Side-chain swaps in an antibody Fv against UDP-N-acetylglucosamine 2-epimerase

Our target is a bacterial UDP-N-acetylglucosamine 2-epimerase, possibly just one domain of it: LESGGGTQAEQTANIMVRFEKELLAHPTDVVLVVGDVTSTLACSIVAKKLNIQVVHVEAGIRSYDMSMPEEINRMVTDAITDHFFTTS

We start from this antibody Fv: VH: EVQLVESGGGLVQPGGSLRLSCAASGFIFGNGSIHWVRQAPGKGLEWVASIRPRSGSTSYADSVKGRFTISADTSKNTAYLQMNSLRAEDTAVYYCARDIRIMYMSIEYIALAYWGQGTLVTVSS VL: DIQMTQSPSSLSASVGDRVTITCRASQSIDDYALAWYQQKPGKAPKLLIYSTSILQSGVPSRFSGSRSGTDFTLTISSLQPEDFATYYCQQSQDPTVLTFGQGTKVELK

Co-folded model of the target and the binder:
């Protein structure tokens, strides 16, 4: 029933592998990531490791609760993002 | 630095032909699409054609289908627009542009980030 | 085909004015499909904003973009002398069929 499947680590890793394949097949100039979900973290890391510009929409929103996975996603994403855009 | 230089414009009679060139430098030629965008005197911008040089995939505006052919020579980092059966309404400045490819998840979007200086094509008797 | 209709066709403004230009799509398009360009006489267009609100590198922060429904808006918060130009919106919902708005000329009053 689960379309994403697996643990937090498995979900992150699967997105990373699939996204890298997409970027290698389809050269890309800018990667947009939105919010604080698992794909936000996974895609931003892959893009930065490929030296592709990352733009984070809905950046800077913080819960300050390190027990929440989305807080971890947001912190790491924001640390490596080239350009930040808050919600409009 | 990304540069695009158009050439090949000039005066041509209706029904005639002309080939425009777009010489590219400062980026990997096959990684993005090259577009031709024209602007008739005193008018707005009109997209004409595009090519993905790596795959050879092409697209055309309805106004030029069957008359214009876009192509690319990756060994020369150059795109071309072959214009046949020219009409007075084809008179315009022709710009070459290179897109940037914007990826959101697995969905692609584009914007035309780099433009040449333009080359004038005049179709008149 | 998706038609983009800009308003106004032209406007007159003074240095320091807040300027707003609207572009309406004939059908729904994604935020990420909308770009804004500036063109000065005798020059090629210049990309200002892509994906509705994201400034291209080197573009001053007085430019901003936003959306309400099918209306996309370019705003210049405080018009400068170098901003007198014609502005175009452009959609790429299908990246194989691009259309531009008809343009908005911003003139010095």
């Amino acid at each position: 029933l689960e379309s994403g499947g697996g643990t937090q680590a498995e979900q992150t890793a699967n997105i990373m592998v699939r996204f890298e394949k997409e970027l290698l097949a389809h050269p890309t100039d800018v990667v947009l990531v939105v919010g604080d979900v698992t794909s936000t973290l996974a895609c931003s890391i892959v893009a930065k490791k490929l030296n592709i510009q990352v733009v984070h929409v809905e950046a800077g929103i913080r819960s300050y609760d390190m027990s929440m996975p989305e807080e971890i996603n947001r912190m790491v994403t924001d640390a490596i993002t080239d350009h930040f855009f808050t919600t409009s | 630095e990304v540069q695009l230089v158009e050439s090949g414009g000039g005066l041509v009679q209706p029904g005639g032909s002309l080939r425009l060139s777009c010489a590219a430098s400062g980026f990997i030629f096959g990684n993005g699409s090259i577009h031709w965008v024209r602007q008739a005197p005193g008018k707005g911008l009109e997209w004409v054609a595009s090519i993905r040089p790596r795959s050879g995939s092409t697209s055309y505006a309805d106004s030029v289908k069957g008359r214009f052919t876009i192509s690319a020579d990756t060994s020369k980092n150059t795109a071309y627009l072959q214009m046949n059966s020219l009409r007075a309404e084809d008179t315009a400045v022709y710009y070459c542009a290179r897109d940037i490819r914007i990826m959101y998840m697995s969905i692609e979007y584009i914007a035309l980030a780099y433009w040449g200086q333009g080359t004038l094509v005049t179709v008149s008797s | 085909d998706i038609q983009m209709t800009q308003s106004p066709s032209s406007l007159s403004a003074s240095v320091g004015d807040r300027v707003t230009i609207t572009c309406r799509a004939s059908q729904s398009i994604d935020d990420y499909a909308l770009a804004w360009y500036q063109q000065k006489p005798g020059k090629a267009p210049k990309l200002l904003i892509y994906s509705t609100s994201i400034l291209q590198s080197g573009v001053p922060s007085r430019f901003s973009g936003s959306r309400s429904g099918t209306d996309f808006t370019l705003t210049i918060s405080s018009l400068q002398p170098e901003d007198f130009a014609t502005y175009y919106c452009q959609q790429s919902q299908d990246p194989t069929v691009l259309t531009f708005g008809q343009g908005t000329k911003v003139e010095l009053k």

Residues are numbered sequentially along each chain, not by an antibody scheme, and binder positions are marked VH or VL. Every structure and binding effect here is computed, and nothing has been measured.

Let's look at the site. The target offers hydrophobic strand residues, including V30, L32, V34, V55 and F85, a loop from H26 to D29, and a helix carrying F19, E22 and L23. In the starting model, CDR-H3 runs alongside target D29 to L32, hydrogen bonded backbone to backbone, while VL side chains rest on the strands. Each variant makes one swap in the best design so far, which we call the parent.

Variant 1. We begin with VH R98Y in CDR-H3, where the arginine forms a salt bridge with target D29. The swap is predicted to destabilize the complex, so we keep the parent. The tyrosine cannot be placed with confidence, but a likely cost is the missing charge, since a neutral ring cannot pair with an aspartate as arginine does.

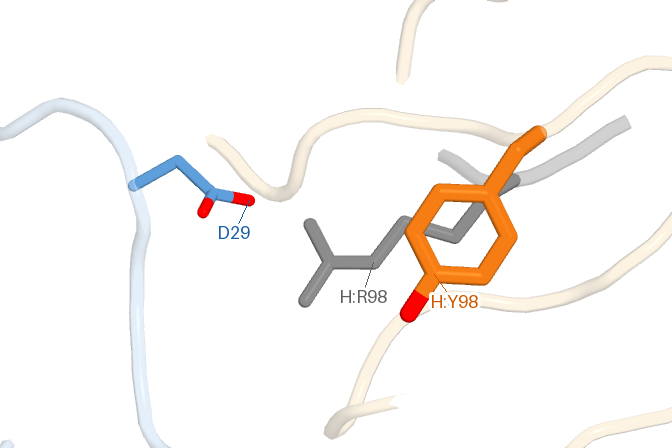
VH R98Y beside target D29, with the old side chain in gray, the new one in orange and the target in blue. The close-ups each come from a single predicted structure, whose polar contacts are dashed; the text follows the consensus of the predictions, so the two can differ.

Variant 2. Over in CDR-L2, VL S53E replaces a serine that only grazes target F85. The prediction is essentially unchanged, and the parent stays. The glutamate brushes target V57 and F85, and presumably these nonpolar groups give its charge nothing to work with.

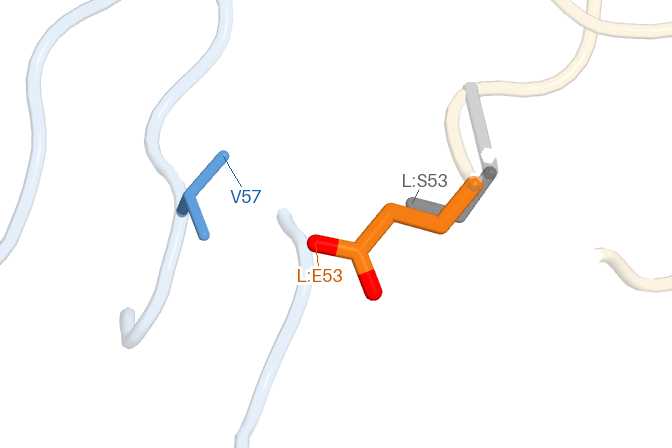
VL S53E, shown with target V57.

Variant 3. VH R101N changes a CDR-H3 arginine that leans on target H26 while its backbone hydrogen bonds to target D29 and V30. This is predicted to be tolerated, though it is not carried forward. Asparagine loses the histidine contact but keeps the backbone bonds. Nearby, VH M103 meets target T28, and VH D99 lies close to the like charge of target D29. The main chain seems to do much of this position's work.

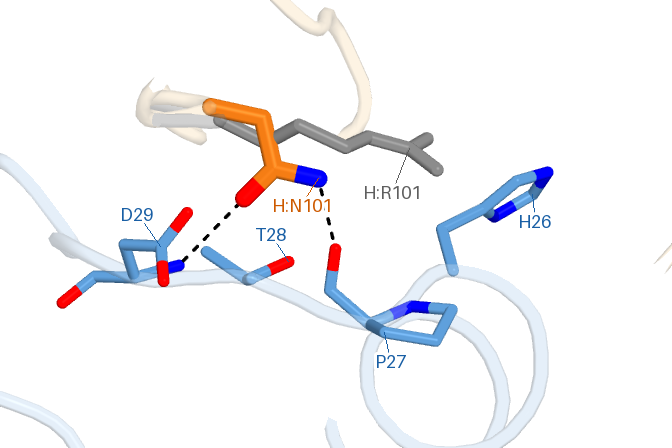
VH R101N against target H26, P27, T28 and D29.

Variant 4. Next door, VH I100V trims a carbon from an isoleucine resting against target D29. The variant comes out about level with the parent, which we retain. Valine only skims target D29 and V30, VH M103 trades target F19 for T28, and VH D99 again approaches target D29. A slightly smaller branched residue apparently suffices.

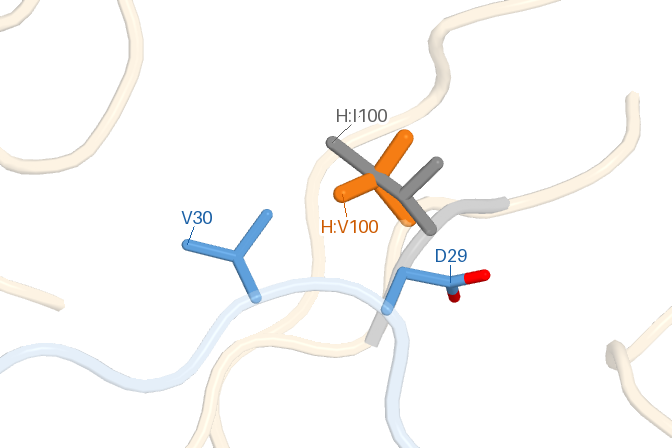
VH I100V with target D29 and V30.

Variant 5. VH I100G takes the same isoleucine, in contact with target D29, and removes its side chain. This is predicted to be severely damaging, and the isoleucine stays. We have no reliable structure to inspect. Glycine gives up packing and frees the backbone, so it may loosen the stretch of CDR-H3 that pairs with the target.

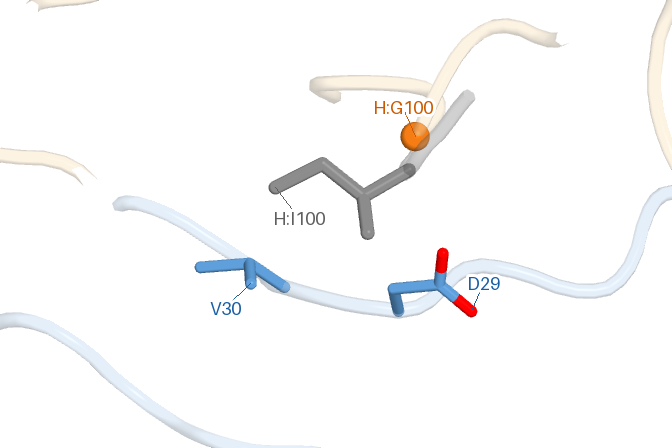
VH I100G with target D29 and V30.

Variant 6. Now consider VL I54W in CDR-L2, where the isoleucine nestles among target L32, V55 and F85. The variant comes out far behind in the prediction and is dropped. The model settles on no trustworthy arrangement for it. Tryptophan is hydrophobic, like this patch, but its broad, rigid rings are probably the wrong shape for the space.

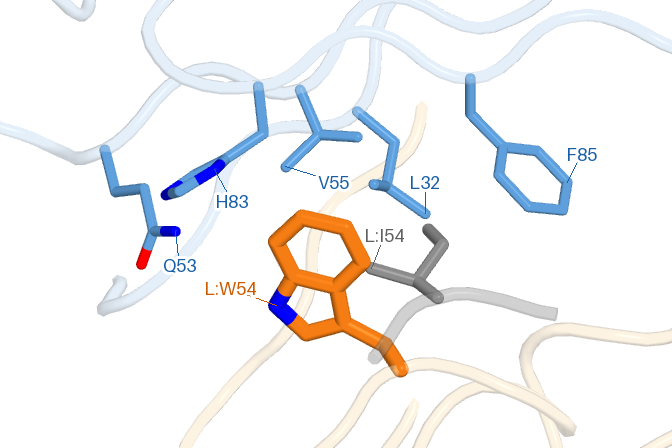
VL I54W among target L32, Q53, V55, H83 and F85.

Variant 7. Back in CDR-H3, VH M103F replaces a methionine that touches target F19 and shares backbone hydrogen bonds with target V30 and L32. The swap is predicted to be damaging, so the parent stands. The new contacts are uncertain. One might expect two phenylalanines to pack well together, but a stiff ring may not fit where a flexible chain can.

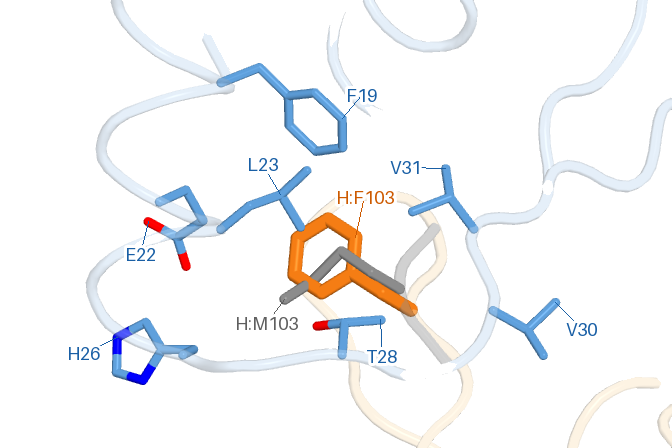
VH M103F amid target F19, E22, L23, H26, T28, V30 and V31.

Variant 8. With VH R101F we revisit the arginine lying against target H26. The prediction puts this variant behind, and we set it aside. The backbone bonds survive and the side chain's histidine contact goes, while VH E108 gains a hydrogen bond to target H26 and VH M103 reaches target T28. Asparagine loses the same contact without a penalty, so the likelier problem is a bulky nonpolar ring beside a largely polar loop.

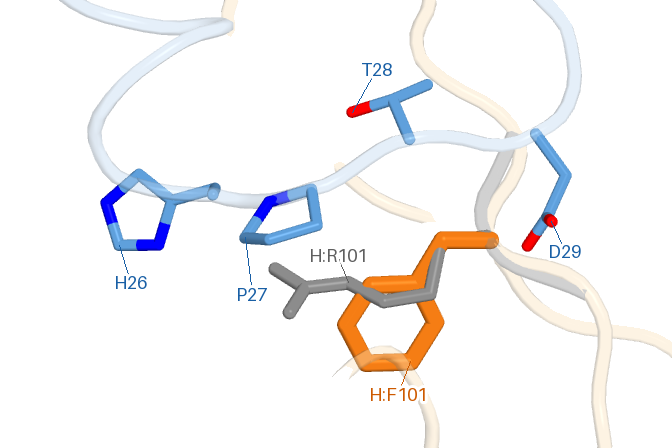
VH R101F against target H26, P27, T28 and D29.

Variant 9. VL T52G removes the side chain of a CDR-L2 threonine that has no consistent contact with the target. The swap is predicted to stabilize the complex, and this variant becomes the parent. Glycine makes no consistent contact either, so direct contacts don't explain the gain. Perhaps it lets the loop adopt a more comfortable backbone shape.

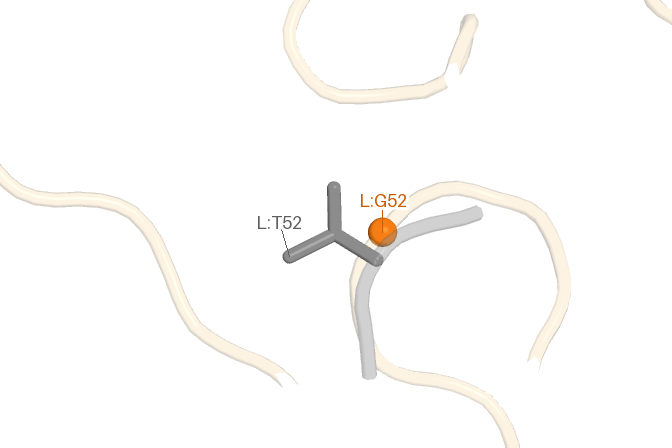
VL T52G, with no target residue near enough to draw.

Variant 10. VH M103L alters the methionine that, in our new parent, sits against target L23 and T28. The two designs are roughly tied in the prediction, and the parent is kept. Leucine contacts target F19 and preserves the backbone bonds. VH R101 gains a salt bridge to target E22 and hydrogen bonds to target T28 and the H26 backbone, while VH M105 leaves target L1. Leucine seems easier to accommodate than phenylalanine, but the reshuffling brings no net benefit.

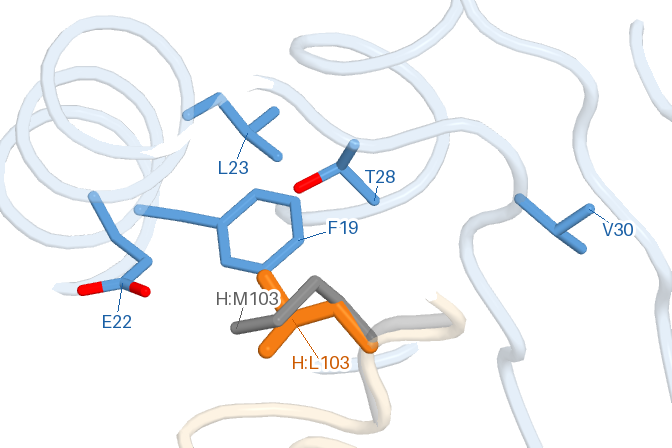
VH M103L with target F19, E22, L23, T28 and V30.

Variant 11. In CDR-L2, VL L55N puts a polar amide in place of a leucine in glancing contact with target F85. It is predicted to be tolerated, with no gain to carry forward. Asparagine lies more fully against that ring, and VH M105 loses its contact with target L1. This position does not appear to need a hydrophobic residue.

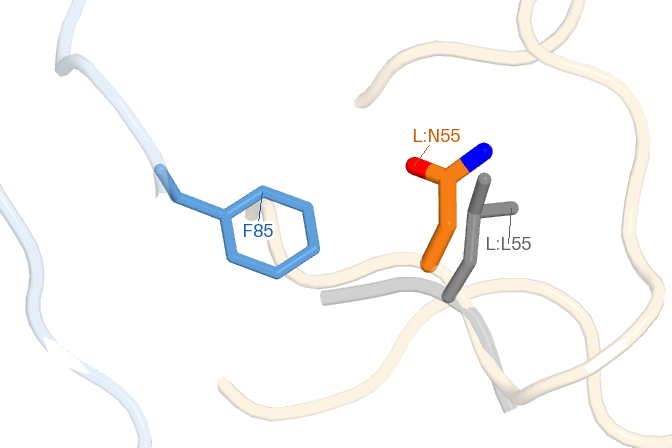
VL L55N beside target F85.

Variant 12. VL I54Y returns us to the isoleucine bridging target L32, V55 and F85. This swap is predicted to destabilize the complex and is discarded. Yet tyrosine keeps those partners and adds target V57, and VH S106 picks up target L1. More contact need not mean a better fit. Together with the tryptophan result, this suggests that the patch prefers a compact aliphatic side chain.

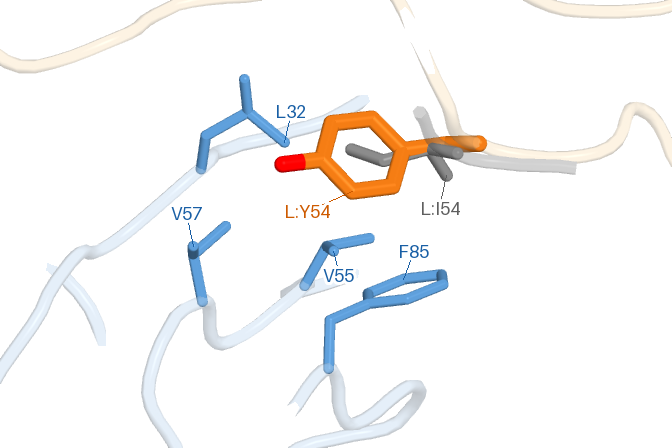
VL I54Y among target L32, V55, V57 and F85.

Variant 13. In the middle of CDR-H3, VH I102Y replaces an isoleucine lying across target V30 and L32. It comes out behind in the prediction, so we keep isoleucine. Tyrosine touches the same residues, but VL Y32 loses contact with target V34. The larger ring may be disturbing the packing around it.

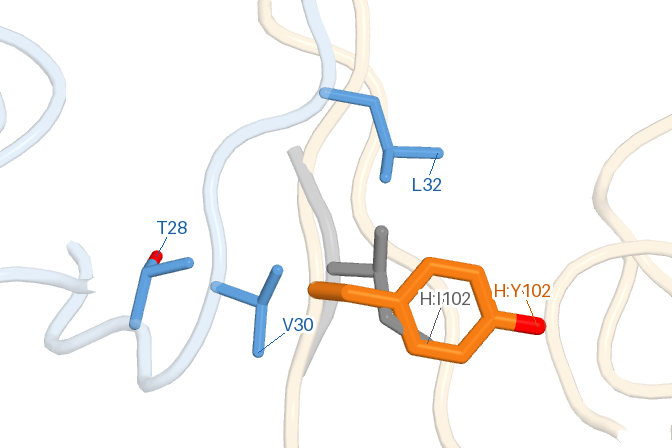
VH I102Y with target T28, V30 and L32.

Variant 14. Further along that loop, VH S106G changes a serine that just reaches target E22. The swap is predicted to be damaging and is left behind. Glycine has no lasting target contact, and VH M105 parts from target L1. So little direct contact is lost that added flexibility in CDR-H3 may be the real cost.

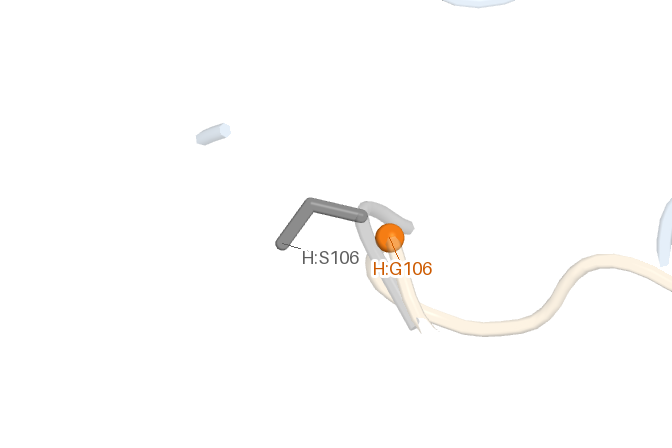
VH S106G, with no target residue within drawing distance.

Variant 15. VL Y50W enlarges a framework tyrosine that rests on target V30. The prediction hardly moves, and neither does our choice of parent. Tryptophan covers the same valine, which suggests that either aromatic face will serve here.

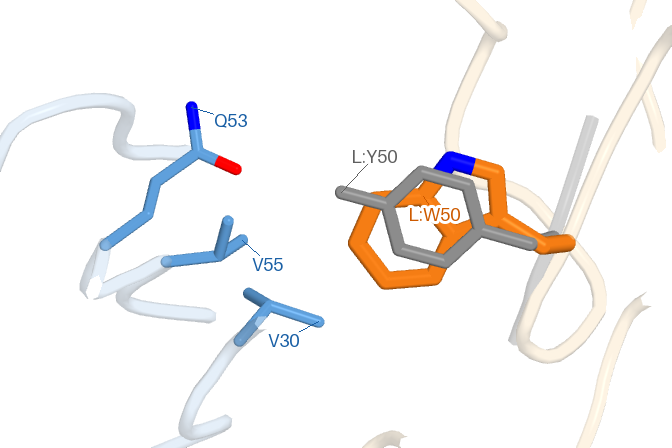
VL Y50W near target V30, Q53 and V55.

Variant 16. VH Y104N exchanges a CDR-H3 ring covering target L32 and V34 for a small amide. This is predicted to be tolerated, and the parent remains. Asparagine gives up that packing but hydrogen bonds to the backbone of target L32. VH R101 also gains a salt bridge to target E22 and hydrogen bonds to target T28 and the H26 backbone. The polar gains plausibly offset the hydrophobic loss.

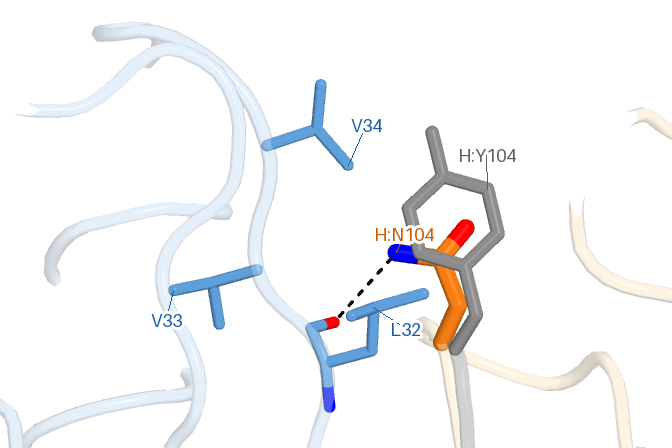
VH Y104N alongside target L32, V33 and V34.

Variant 17. VH M103R introduces a positive charge where methionine contacts target L23 and T28. The swap is predicted to be advantageous, and we adopt it into the parent. Arginine keeps the backbone bonds to target V30 and L32, lies against target F19 and H26, forms a salt bridge with target E22 and hydrogen bonds to target T28. It probably suits this mixed site because its flexible stem can pack while its tip finds polar partners, which methionine, leucine and phenylalanine cannot engage in that way.

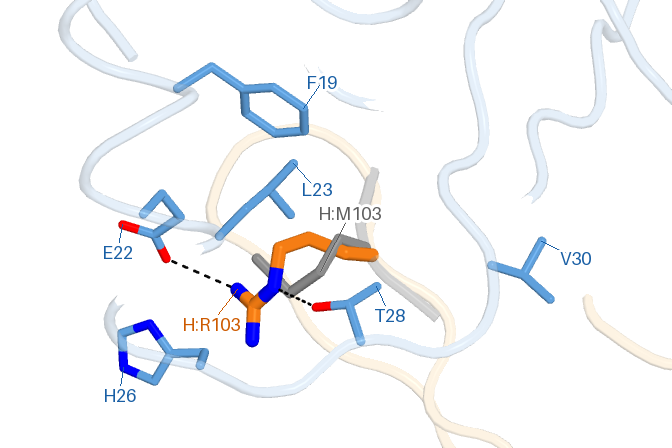
VH M103R amid target F19, E22, L23, H26, T28 and V30.

Variant 18. In CDR-L1, VL A33G takes the methyl group from an alanine with no regular target partner. The predicted effect is neutral, so alanine stays. Glycine finds no partner either, and the methyl seems to matter little to the interface.

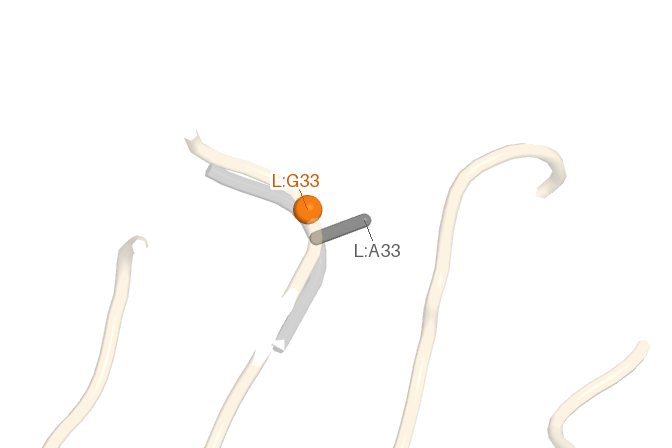
VL A33G, with no target residue close enough to show.

That leaves our best design, which carries VL T52G and VH M103R: VH: EVQLVESGGGLVQPGGSLRLSCAASGFIFGNGSIHWVRQAPGKGLEWVASIRPRSGSTSYADSVKGRFTISADTSKNTAYLQMNSLRAEDTAVYYCARDIRIRYMSIEYIALAYWGQGTLVTVSS VL: DIQMTQSPSSLSASVGDRVTITCRASQSIDDYALAWYQQKPGKAPKLLIYSGSILQSGVPSRFSGSRSGTDFTLTISSLQPEDFATYYCQQSQDPTVLTFGQGTKVELK

It comes out far ahead of the starting design in the prediction, although confidence in its modelled interface is only moderate.

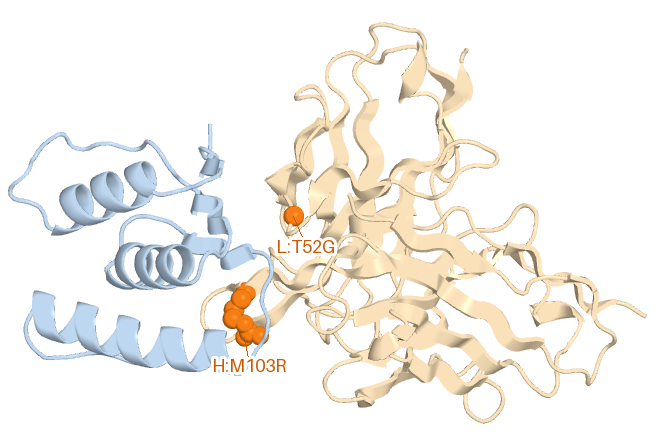
The whole final complex, with the target in pale blue, the binder in pale orange and the side chains that differ from the start as orange spheres.

So what does this target want? The predictions favor a CDR-H3 whose backbone, at VH 101 and 103, pairs with target D29, V30 and L32. They favor positive charge facing the target's acids, with VH R98 at D29 and VH R103 at E22. They also favor branched aliphatic side chains: isoleucine or valine at VH 100, and isoleucine at VH 102 and VL 54 against the hydrophobic strands. Glycine is preferred to threonine at VL 52, for reasons the contacts leave open.

There is some latitude at VL 33, 50, 53 and 55 and at VH 104, and VH 101 accepts either arginine or asparagine. What the predictions advise against is glycine at VH 100 or 106, and aromatic rings in place of the charged or aliphatic side chains at VH 98, 101, 102 and 103 and at VL 54.